Mutating a minibinder against a Caulobacterales aldose 1-epimerase

The starting design was a 70-residue minibinder that rested two helices on a mostly loop-built surface of its target, aldose 1-epimerase from Caulobacterales. All structures and effects reported here were computed rather than measured.

Target sequence: MVAIEKGGARLVFAPEVGGAVAAFTVDGREVLRPTAPQVDDALLTANFPLVSFCNRIPNGRFEWRGTSVTLPPNLEGHPHPLHGQGWRMPWAVEAIETDRALLVFEHPAGDWPWAYRAEQAFTLSETGFRVTLTVINTGEEDMPAGLGFHPYFPARPGERLAAQNDGVWLIDEDVLPTVRHAGRWGPDWAVGAPVAGHALIDHCYTGWNQRAVLSAPGRPDTVITASPDCAWLHVYAPPGEGYYCVEPCASRPNPFGEGETGMVTLCPGERRSIWMEIATG

Starting binder: MKIEFTKPQKKVLYHFLNELGQDNGLTVEDTEKIKKKAFELQQKKDKKYEEYTEEELEEMEEEIKKEVGL

Computed backbone of the complex, before any changes:
């Protein structure tokens, strides 16, 4: 693992584990979920990148410009590949300084038939960090591209989440999106709600305004902000686990499904970037 | 004893969870009651989700609402 520091803020990386963030602390307070020292699974880390798509593709099958693509499953016991390629692959440290880092991942064409380079540029302040995730089409054909982030937060006593939204994609038994429910379904995140006590939260919220506030009694708030095209916010709040996820996403689950998905087309040499900022205090 | 759903039974369960959580969401307690009743009703019918009529699903939903107090 490698780390950057500024004042009382410390950001730790596990690059070989999906380009992951392993820890983020400010004055010794855990802002993200802490990672075990010998972590070997991105799902047990503090944050990992979503590239070249967010969430599940049903049965790994989609059509792109008349060509059928089939992706293999990438999570044991689950038939629908999710979150793209980056989180399952080692990333290299391209550059590191006291308060900034650049992680990179080169994807050759394969089951995902398009070659690309992905970059995570981190900058650290005394109270927060920003990560910019960029995908660059390095192939010779147009490619589809979606991006997102997967941060994990401690679910502390009295933890609340506040995040504006205008609806939510309901899910089936495989956690695939079914229909979009307009307005409130489940916890009322728009006015703020407890993170605990909900049995079925693994949902993509729509119309997110790129700001979410995490709060707990006696602690400074944590504020998540993101770039404008992160119109989706995924919330995963498993009961009894001691953590939850609040995920800025520029594309939605079933990213090749009908309607607006947030996937964009990149011509050769084109790039797409999104950013997320996590700040406390 | 924990209830273990087959994959077809889970599909039926998620139909009810989505319908019953629409306006107010579901607490852990309500969800456990829904799971218990949905399992019992499915044992009586022994069907896959696609084999239920819309009318049958509505009747089961009303029985679940009654049990949970919704």
């Amino acid at each position: 693992m490698v780390a950057i520091e500024k004042g009382g803020a410390r950001l730790v990386f596990a690059p070989e584990v999906g380009g992951a963030v392993a820890a983020f602390t400010v004055d010794g307070r855990e802002v993200l979920r802490p990672t075990a020292p010998q972590v070997d699974d991105a799902l047990l880390t503090a944050n990992f990148p979503l590239v070249s798509f967010c969430n599940r593709i049903p049965n790994g099958r989609f059509e792109w410009r008349g060509t059928s693509v089939t992706l293999p499953p990438n999570l044991e016991g689950h038939p629908h590949p999710l979150h793209g390629q980056g989180w399952r692959m080692p990333w290299a440290v391209e550059a590191i300084e006291t308060d900034r880092a650049l992680l990179v991942f080169e994807h050759p064409a394969g089951d995902w038939p398009w070659a690309y380079r992905a970059e995570q540029a981190f900058t650290l302040s005394e109270t927060g960090f920003r990560v910019t995730l960029t995908v660059i089409n390095t192939g010779e054909e147009d490619m589809p591209a979606g991006l997102g982030f997967h941060p994990y937060f401690p679910a502390r006593p009295g933890e609340r989440l506040a995040a504006q939204n205008d609806g939510v994609w309901l899910i089936d038994e495989d956690v695939l999106p079914t229909v979009r429910h307009a307005g409130r379904w489940g916890p009322d995140w728009a006015v703020g709600a407890p993170v605990a006590g909900h049995a079925l939260i693994d949902h993509c919220y729509t119309g997110w305004n790129q700001r979410a506030v995490l709060s707990a009694p006696g602690r400074p708030d944590t504020v998540i902000t993101a770039s404008p095209d992160c119109a989706w916010l995924h919330v995963y709040a498993p009961p009894g686990e001691g953590y939850y996820c609040v995920e800025p996403c520029a594309s939605r689950p079933n990213p090749f499904g009908e309607g607006e998905t947030g996937m964009v087309t990149l011509c050769p040499g084109e790039r797409r970037s999104i950013w997320m900022e996590i700040a406390t205090g | 004893m924990k209830i273990e759903f087959t994959k077809p039974q889970k599909k039926v369960l998620y139909h009810f969870l989505n319908e019953l959580g629409q306006d107010n969401g579901l607490t852990v307690e309500d969800t456990e009651k829904i799971k218990k009743k949905a399992f019992e009703l499915q044992q009586k019918k022994d069907k896959k989700y696609e084999e239920y009529t819309e009318e049958e699903l509505e009747e089961m939903e009303e029985e679940i609402k009654k049990e949970v107090g919704l």

On the binder's first helix, Lys7 formed a salt bridge with target Asp174, while Lys10 and Lys11 lay against target Glu173. Binder Tyr14 covered target Ile171, Asp172, Glu173 and Leu200, the last shared with binder Leu17. Binder Asn18 touched target Leu170 and made hydrogen bonds with Ile171 and Trp185. Near the helix end, binder Gln22 leaned on target Trp185, and binder Asp23 hydrogen-bonded to target Arg184. From the second helix, Val28 and Thr31 met target Ala199, and Val28 also reached target Pro239.

Each round mutated the incumbent, the best binder up to that point.

Round 1. The mutation p.Gln22Ala shortened a first-helix side chain that had rested on target Trp185. Its predicted effect on binding was strongly favorable, and the variant became the incumbent. Ala22 sat against target His181. Binder Asp23 gained a hydrogen bond to His181, and its bond with target Arg184 became backbone-to-backbone, while binder Leu17 replaced Asn18 in bonding to target Trp185. A small, helix-favoring residue probably let this end of the helix settle more comfortably against the target.

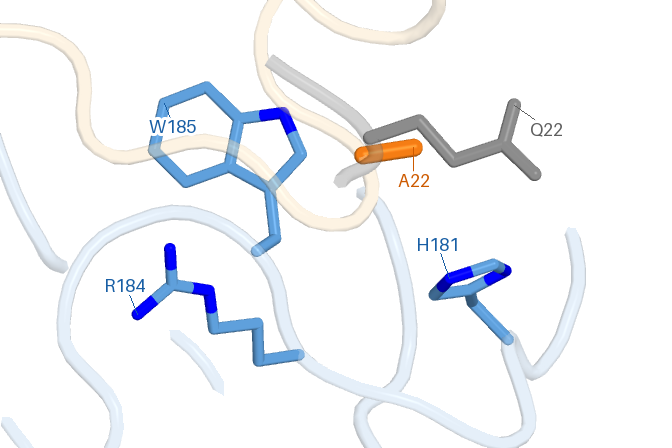
The site of p.Gln22Ala with target His181, Arg184 and Trp185, showing the old side chain in gray, the new one in orange and target residues in blue. These views use one predicted model apiece and draw its polar contacts as dashes; a bond that most other predictions lack is treated as absent in the text.

Round 2. In the loop between the binder's helices, p.Gly25Val replaced a glycine that only grazed target Arg184 and Gly186. Our model estimated that it boosted binding, and it was carried forward. Val25 nestled against target Gly186 and Pro187, plausibly supplying nonpolar contact that glycine could not. Nearby, binder Asn18 took back the Trp185 bond from Leu17, Ala22 gained a backbone hydrogen bond to target Arg184, and Ala22 and Asp23 both let go of target His181.

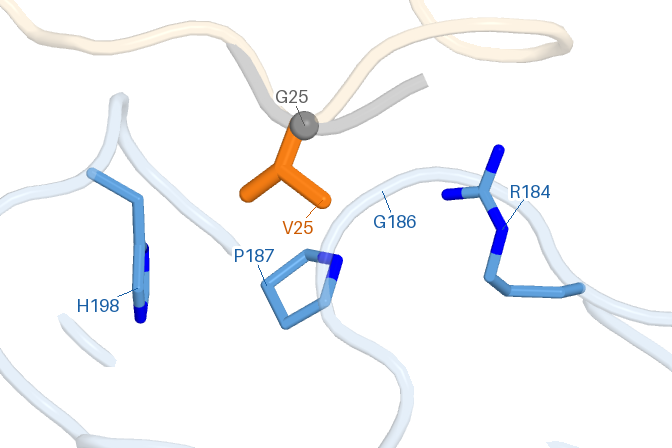
Close-up of p.Gly25Val with target Arg184, Gly186, Pro187 and His198.

Round 3. The mutation p.Gly21Leu added a side chain where the first helix made a backbone-to-backbone hydrogen bond with target Gly186. In terms of predicted binding, it was a long step backward from the incumbent. The variant could not be placed on the target with confidence. Two backbones this close probably left no room for leucine.

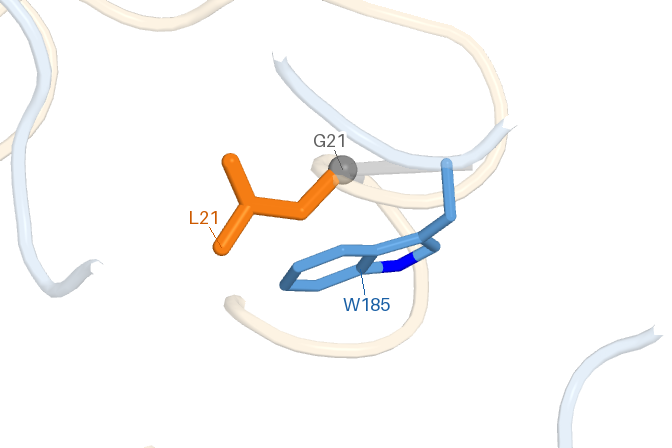
Close-up of p.Gly21Leu with target Trp185.

Round 4. With p.Ala22Gln, the original residue returned to a position whose backbone was hydrogen-bonded to target Arg184. The predicted effect on binding was unfavorable, so alanine stayed. Gln22 kept the bond and added contact with target His181, so lost contacts did not explain the result. Alanine had now beaten glutamine both with and without binder Val25, suggesting that a compact side chain mattered more here than extra contact.

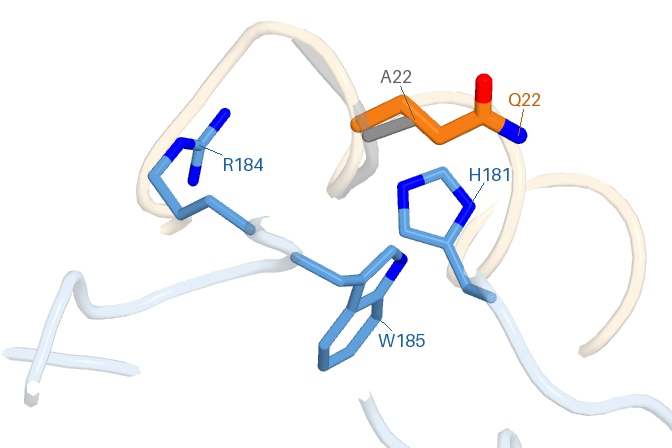
Close-up of p.Ala22Gln with target His181, Arg184 and Trp185.

Round 5. The pair p.Lys10Asn + p.Ala22Leu changed a lysine lying on target Glu173 and the alanine bonded to target Arg184. Our model estimated that it sharply diminished binding, and it was dropped. The binder shifted: Asn10 had no lasting partner, Leu22 met target Glu16, and Val25 came off target Gly186. Lost charge beside an acidic loop, added bulk at position 22, or both could have been responsible.

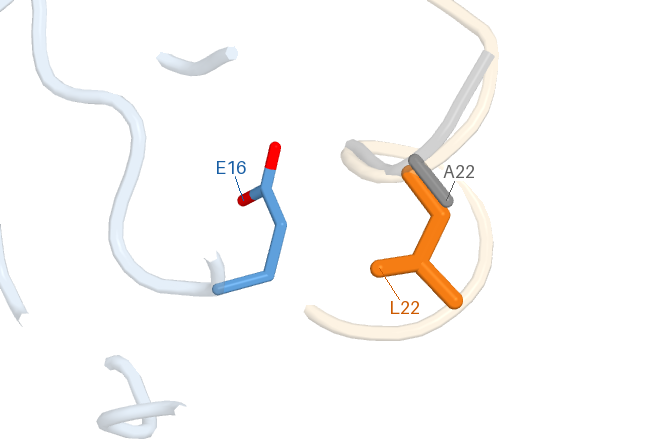
Close-up of p.Ala22Leu with target Glu16, the old binder laid onto the new pose.

Round 6. On the second helix, p.Val28Lys replaced a valine that sat against target Pro239. In predicted binding, the variant fell far behind the incumbent, and no reliable bound arrangement emerged. A long, charged side chain was probably a poor match for a spot where valine had met the nonpolar proline ring.

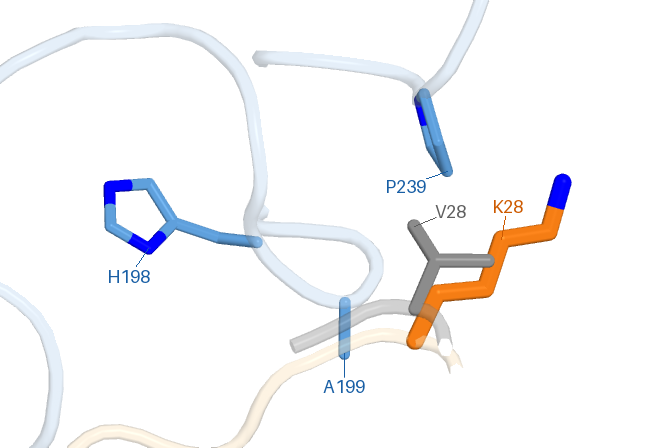
Close-up of p.Val28Lys with target His198, Ala199 and Pro239.

Round 7. The mutation p.Lys11Leu removed a positive charge from a first-helix position lying against target Glu173. Its computed effect on binding was unfavorable, and it was not kept. Leu11 only brushed Glu173, and binder Lys7 lost its salt bridge with target Asp174. Lysine's reach and charge may have helped hold this part of the helix beside the acidic loop.

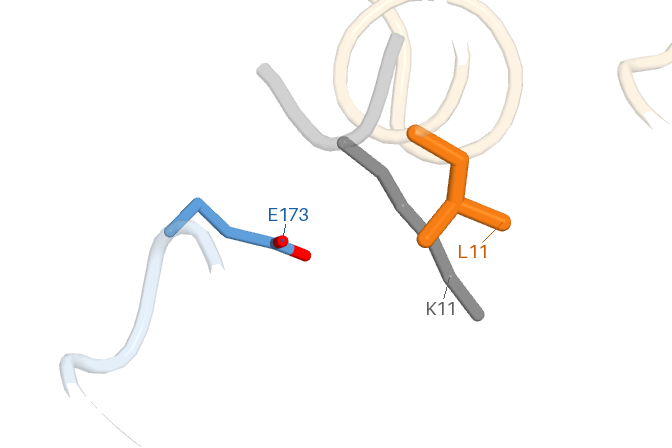
Close-up of p.Lys11Leu with target Glu173.

Round 8. With p.Leu17Glu, an acid replaced a first-helix leucine that made only glancing contact with target Trp185. Our model estimated that this diminished binding, and the incumbent stood. Glu17 touched Trp185 just as lightly, so the contacts offered no explanation. Leucine may have supported the binder's own fold, or a further negative charge may have been unwelcome near an acidic surface.

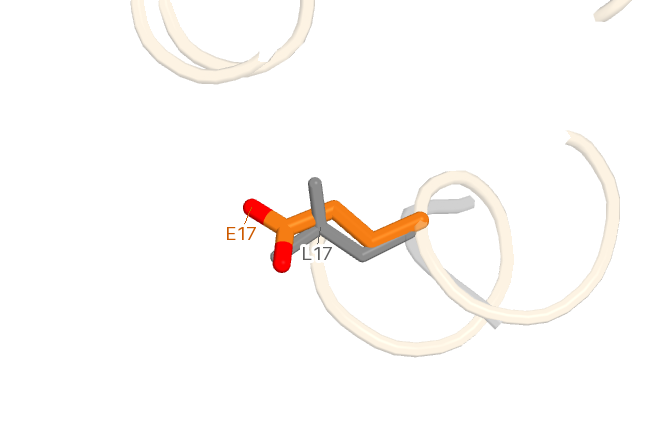
Close-up of p.Leu17Glu, with no target residue near enough to be drawn.

Round 9. The mutation p.Leu26Asp altered a binder loop residue whose backbone was hydrogen-bonded to that of target Ala199. For predicted binding, it was a large step back from the incumbent, and the model found no dependable placement. Aspartate could in principle make the same backbone bond, so the leucine side chain probably helped hold the loop in the shape that the bond required.

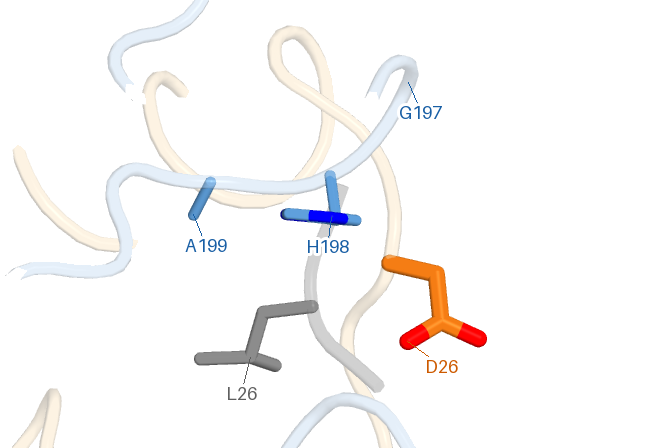
Close-up of p.Leu26Asp with target Gly197, His198 and Ala199, the variant laid onto the earlier design's pose.

Round 10. The mutation p.Lys7Arg exchanged one basic residue for another at the salt bridge with target Asp174. Its predicted effect on binding was essentially null, and lysine was retained. Arg7 paired with both Glu173 and Asp174 of the target. One positive charge here seemed to be enough, perhaps because salt bridges exposed to water often add little.

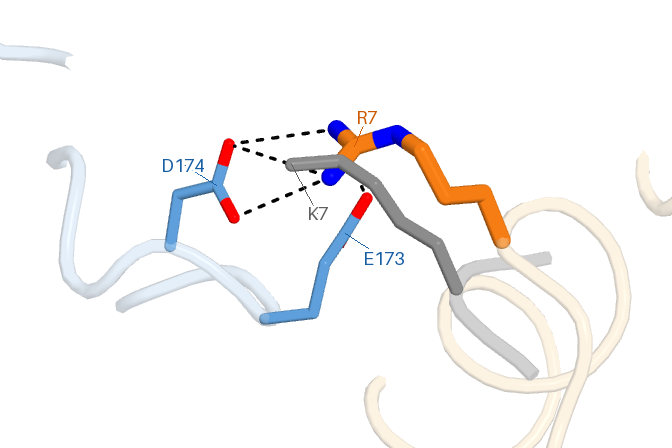
Close-up of p.Lys7Arg with target Glu173 and Asp174.

Round 11. The pair p.Lys11Tyr + p.Ala22Ile replaced the lysine resting on target Glu173 and the alanine bonded to target Arg184. Our model estimated that binding was greatly diminished, and the pair was discarded. It yielded no trustworthy complex. Neither mutation was tested alone, although the result agreed with the earlier predicted losses from uncharging position 11 and enlarging position 22.

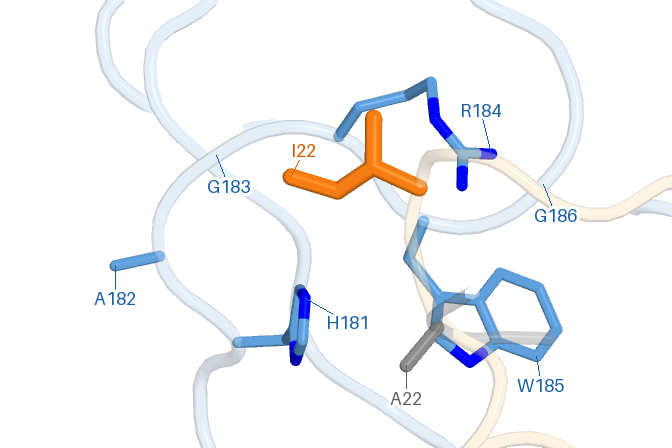
Close-up of p.Ala22Ile with target His181, Ala182, Gly183, Arg184, Trp185 and Gly186, the variant laid onto the earlier design's pose.

Round 12. In p.Leu17Glu + p.Leu26Asn, two leucines became polar, one that skimmed target Trp185 and one whose backbone bonded to target Ala199. Predicted binding dropped far below that of the incumbent, and the binder's position became uncertain. Glu17 alone had cost less, so Asn26 probably added to the damage. Since asparagine is neutral, the trouble at position 26 may have been the loss of leucine more than the arrival of a charge.

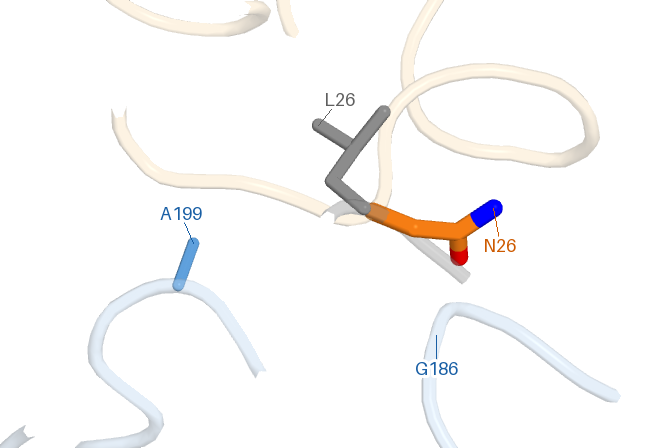
Close-up of p.Leu26Asn with target Gly186 and Ala199.

Round 13. The pair p.Leu20Phe + p.Ala22Pro changed a first-helix leucine with no persistent target contact and the alanine bonded to target Arg184. The computed effect on binding was strongly unfavorable, with no convincing docked structure, and both mutations were dropped. Proline lacks a backbone amide hydrogen and could have distorted the helix end, but the bulkier Phe20 might equally have disturbed the binder's packing.

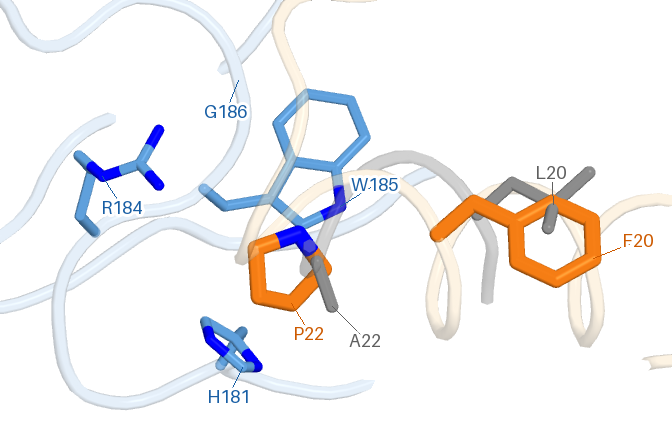
Close-up of p.Leu20Phe + p.Ala22Pro with target His181, Arg184, Trp185 and Gly186.

Round 14. The pair p.Tyr14Arg + p.Val28Ala replaced the ring covering target Ile171, Asp172 and Glu173 and trimmed the valine on target Pro239. Our model estimated a steep decline in binding, and the incumbent remained. The variant had no well-defined place on the target. Both helices probably lost packing, which a new positive charge near the acidic loop did not offset, but the two effects could not be separated.

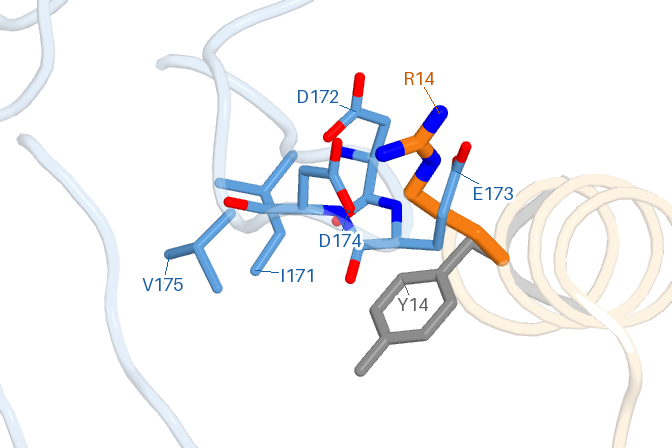
Close-up of p.Tyr14Arg with target Ile171, Asp172, Glu173, Asp174 and Val175, the variant laid onto the earlier design's pose.

Round 15. In p.Glu19Val + p.Thr31Val, valines replaced a first-helix glutamate with no regular target partner and a second-helix threonine that by then only grazed target Ala199. In terms of predicted binding, this was an improvement over the incumbent, and both mutations were carried forward. Val19 still lacked a steady contact, while Val31 sat firmly against Ala199. A methyl in place of threonine's hydroxyl plausibly suited that nonpolar neighbor, though removing the charge at position 19 may also have contributed.

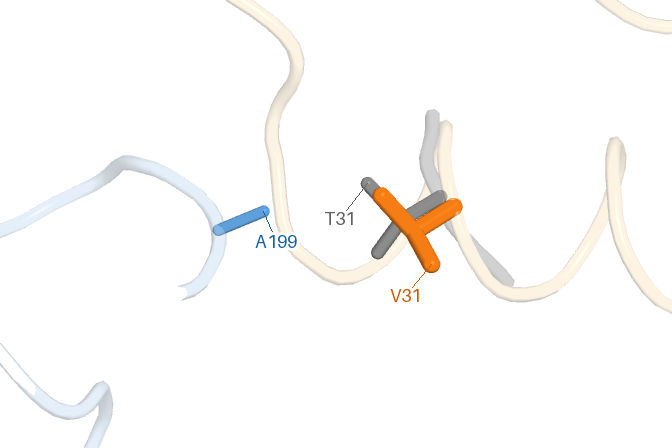
Close-up of p.Thr31Val with target Ala199.

Round 16. The mutation p.Leu26Phe put an aromatic ring on the loop residue whose backbone bonded to target Ala199. Its predicted effect on binding was unfavorable, and leucine stayed. Phe26 preserved the bond, so the contacts did not account for the loss. Together with the polar substitutions, this suggested that the loop needed a hydrophobic side chain of leucine's size and shape.

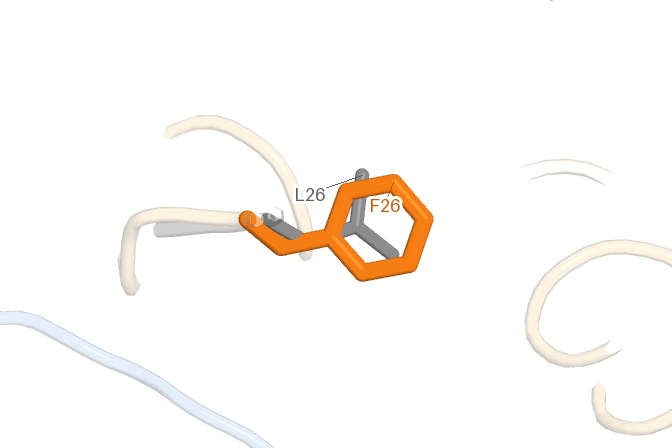
Close-up of p.Leu26Phe, with no target residue near enough to be drawn.

The best design overall came from round 15 and carried p.Glu19Val + p.Gln22Ala + p.Gly25Val + p.Thr31Val. It was predicted to bind far better than the starting design, with a confidently modelled interface.

Final binder: MKIEFTKPQKKVLYHFLNVLGADNVLTVEDVEKIKKKAFELQQKKDKKYEEYTEEELEEMEEEIKKEVGL

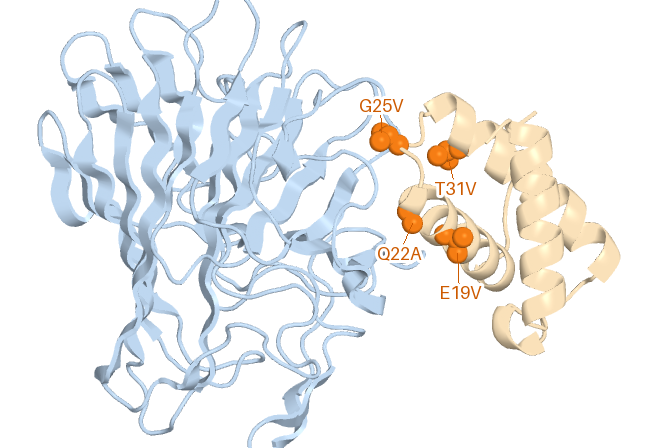
The whole final complex, with the target in pale blue, the binder in pale orange and the side chains that differ from the start as orange spheres.

Along the target's acidic loop, the predictions favored positive charge at binder positions 7, 10 and 11. Lysine and arginine served about equally at 7, and Lys11 outdid leucine despite not being among the final design's main contacts. Lys10 was changed only in a pair, as was Tyr14, whose ring covered target Ile171 to Glu173. Binder Asn18, never mutated, supplied hydrogen bonds to target Ile171 and Trp185.

Opposite target Arg184 to Gly186, the predictions favored small residues that allowed backbone hydrogen bonding: glycine at binder position 21 and alanine at 22. Beyond these, they favored modest nonpolar side chains, with binder Val25 on target Gly186 and Pro187, Val28 on target Pro239 and, less certainly, Val31 on target Ala199. Leucine was preferred at binder positions 17 and 26, although the latter met the target through its backbone.

The changes to avoid, according to the predictions, were added bulk at binder positions 21 and 22, loss of the lysine at 11, charged residues at 17 and 28, and polar or aromatic replacements at 26.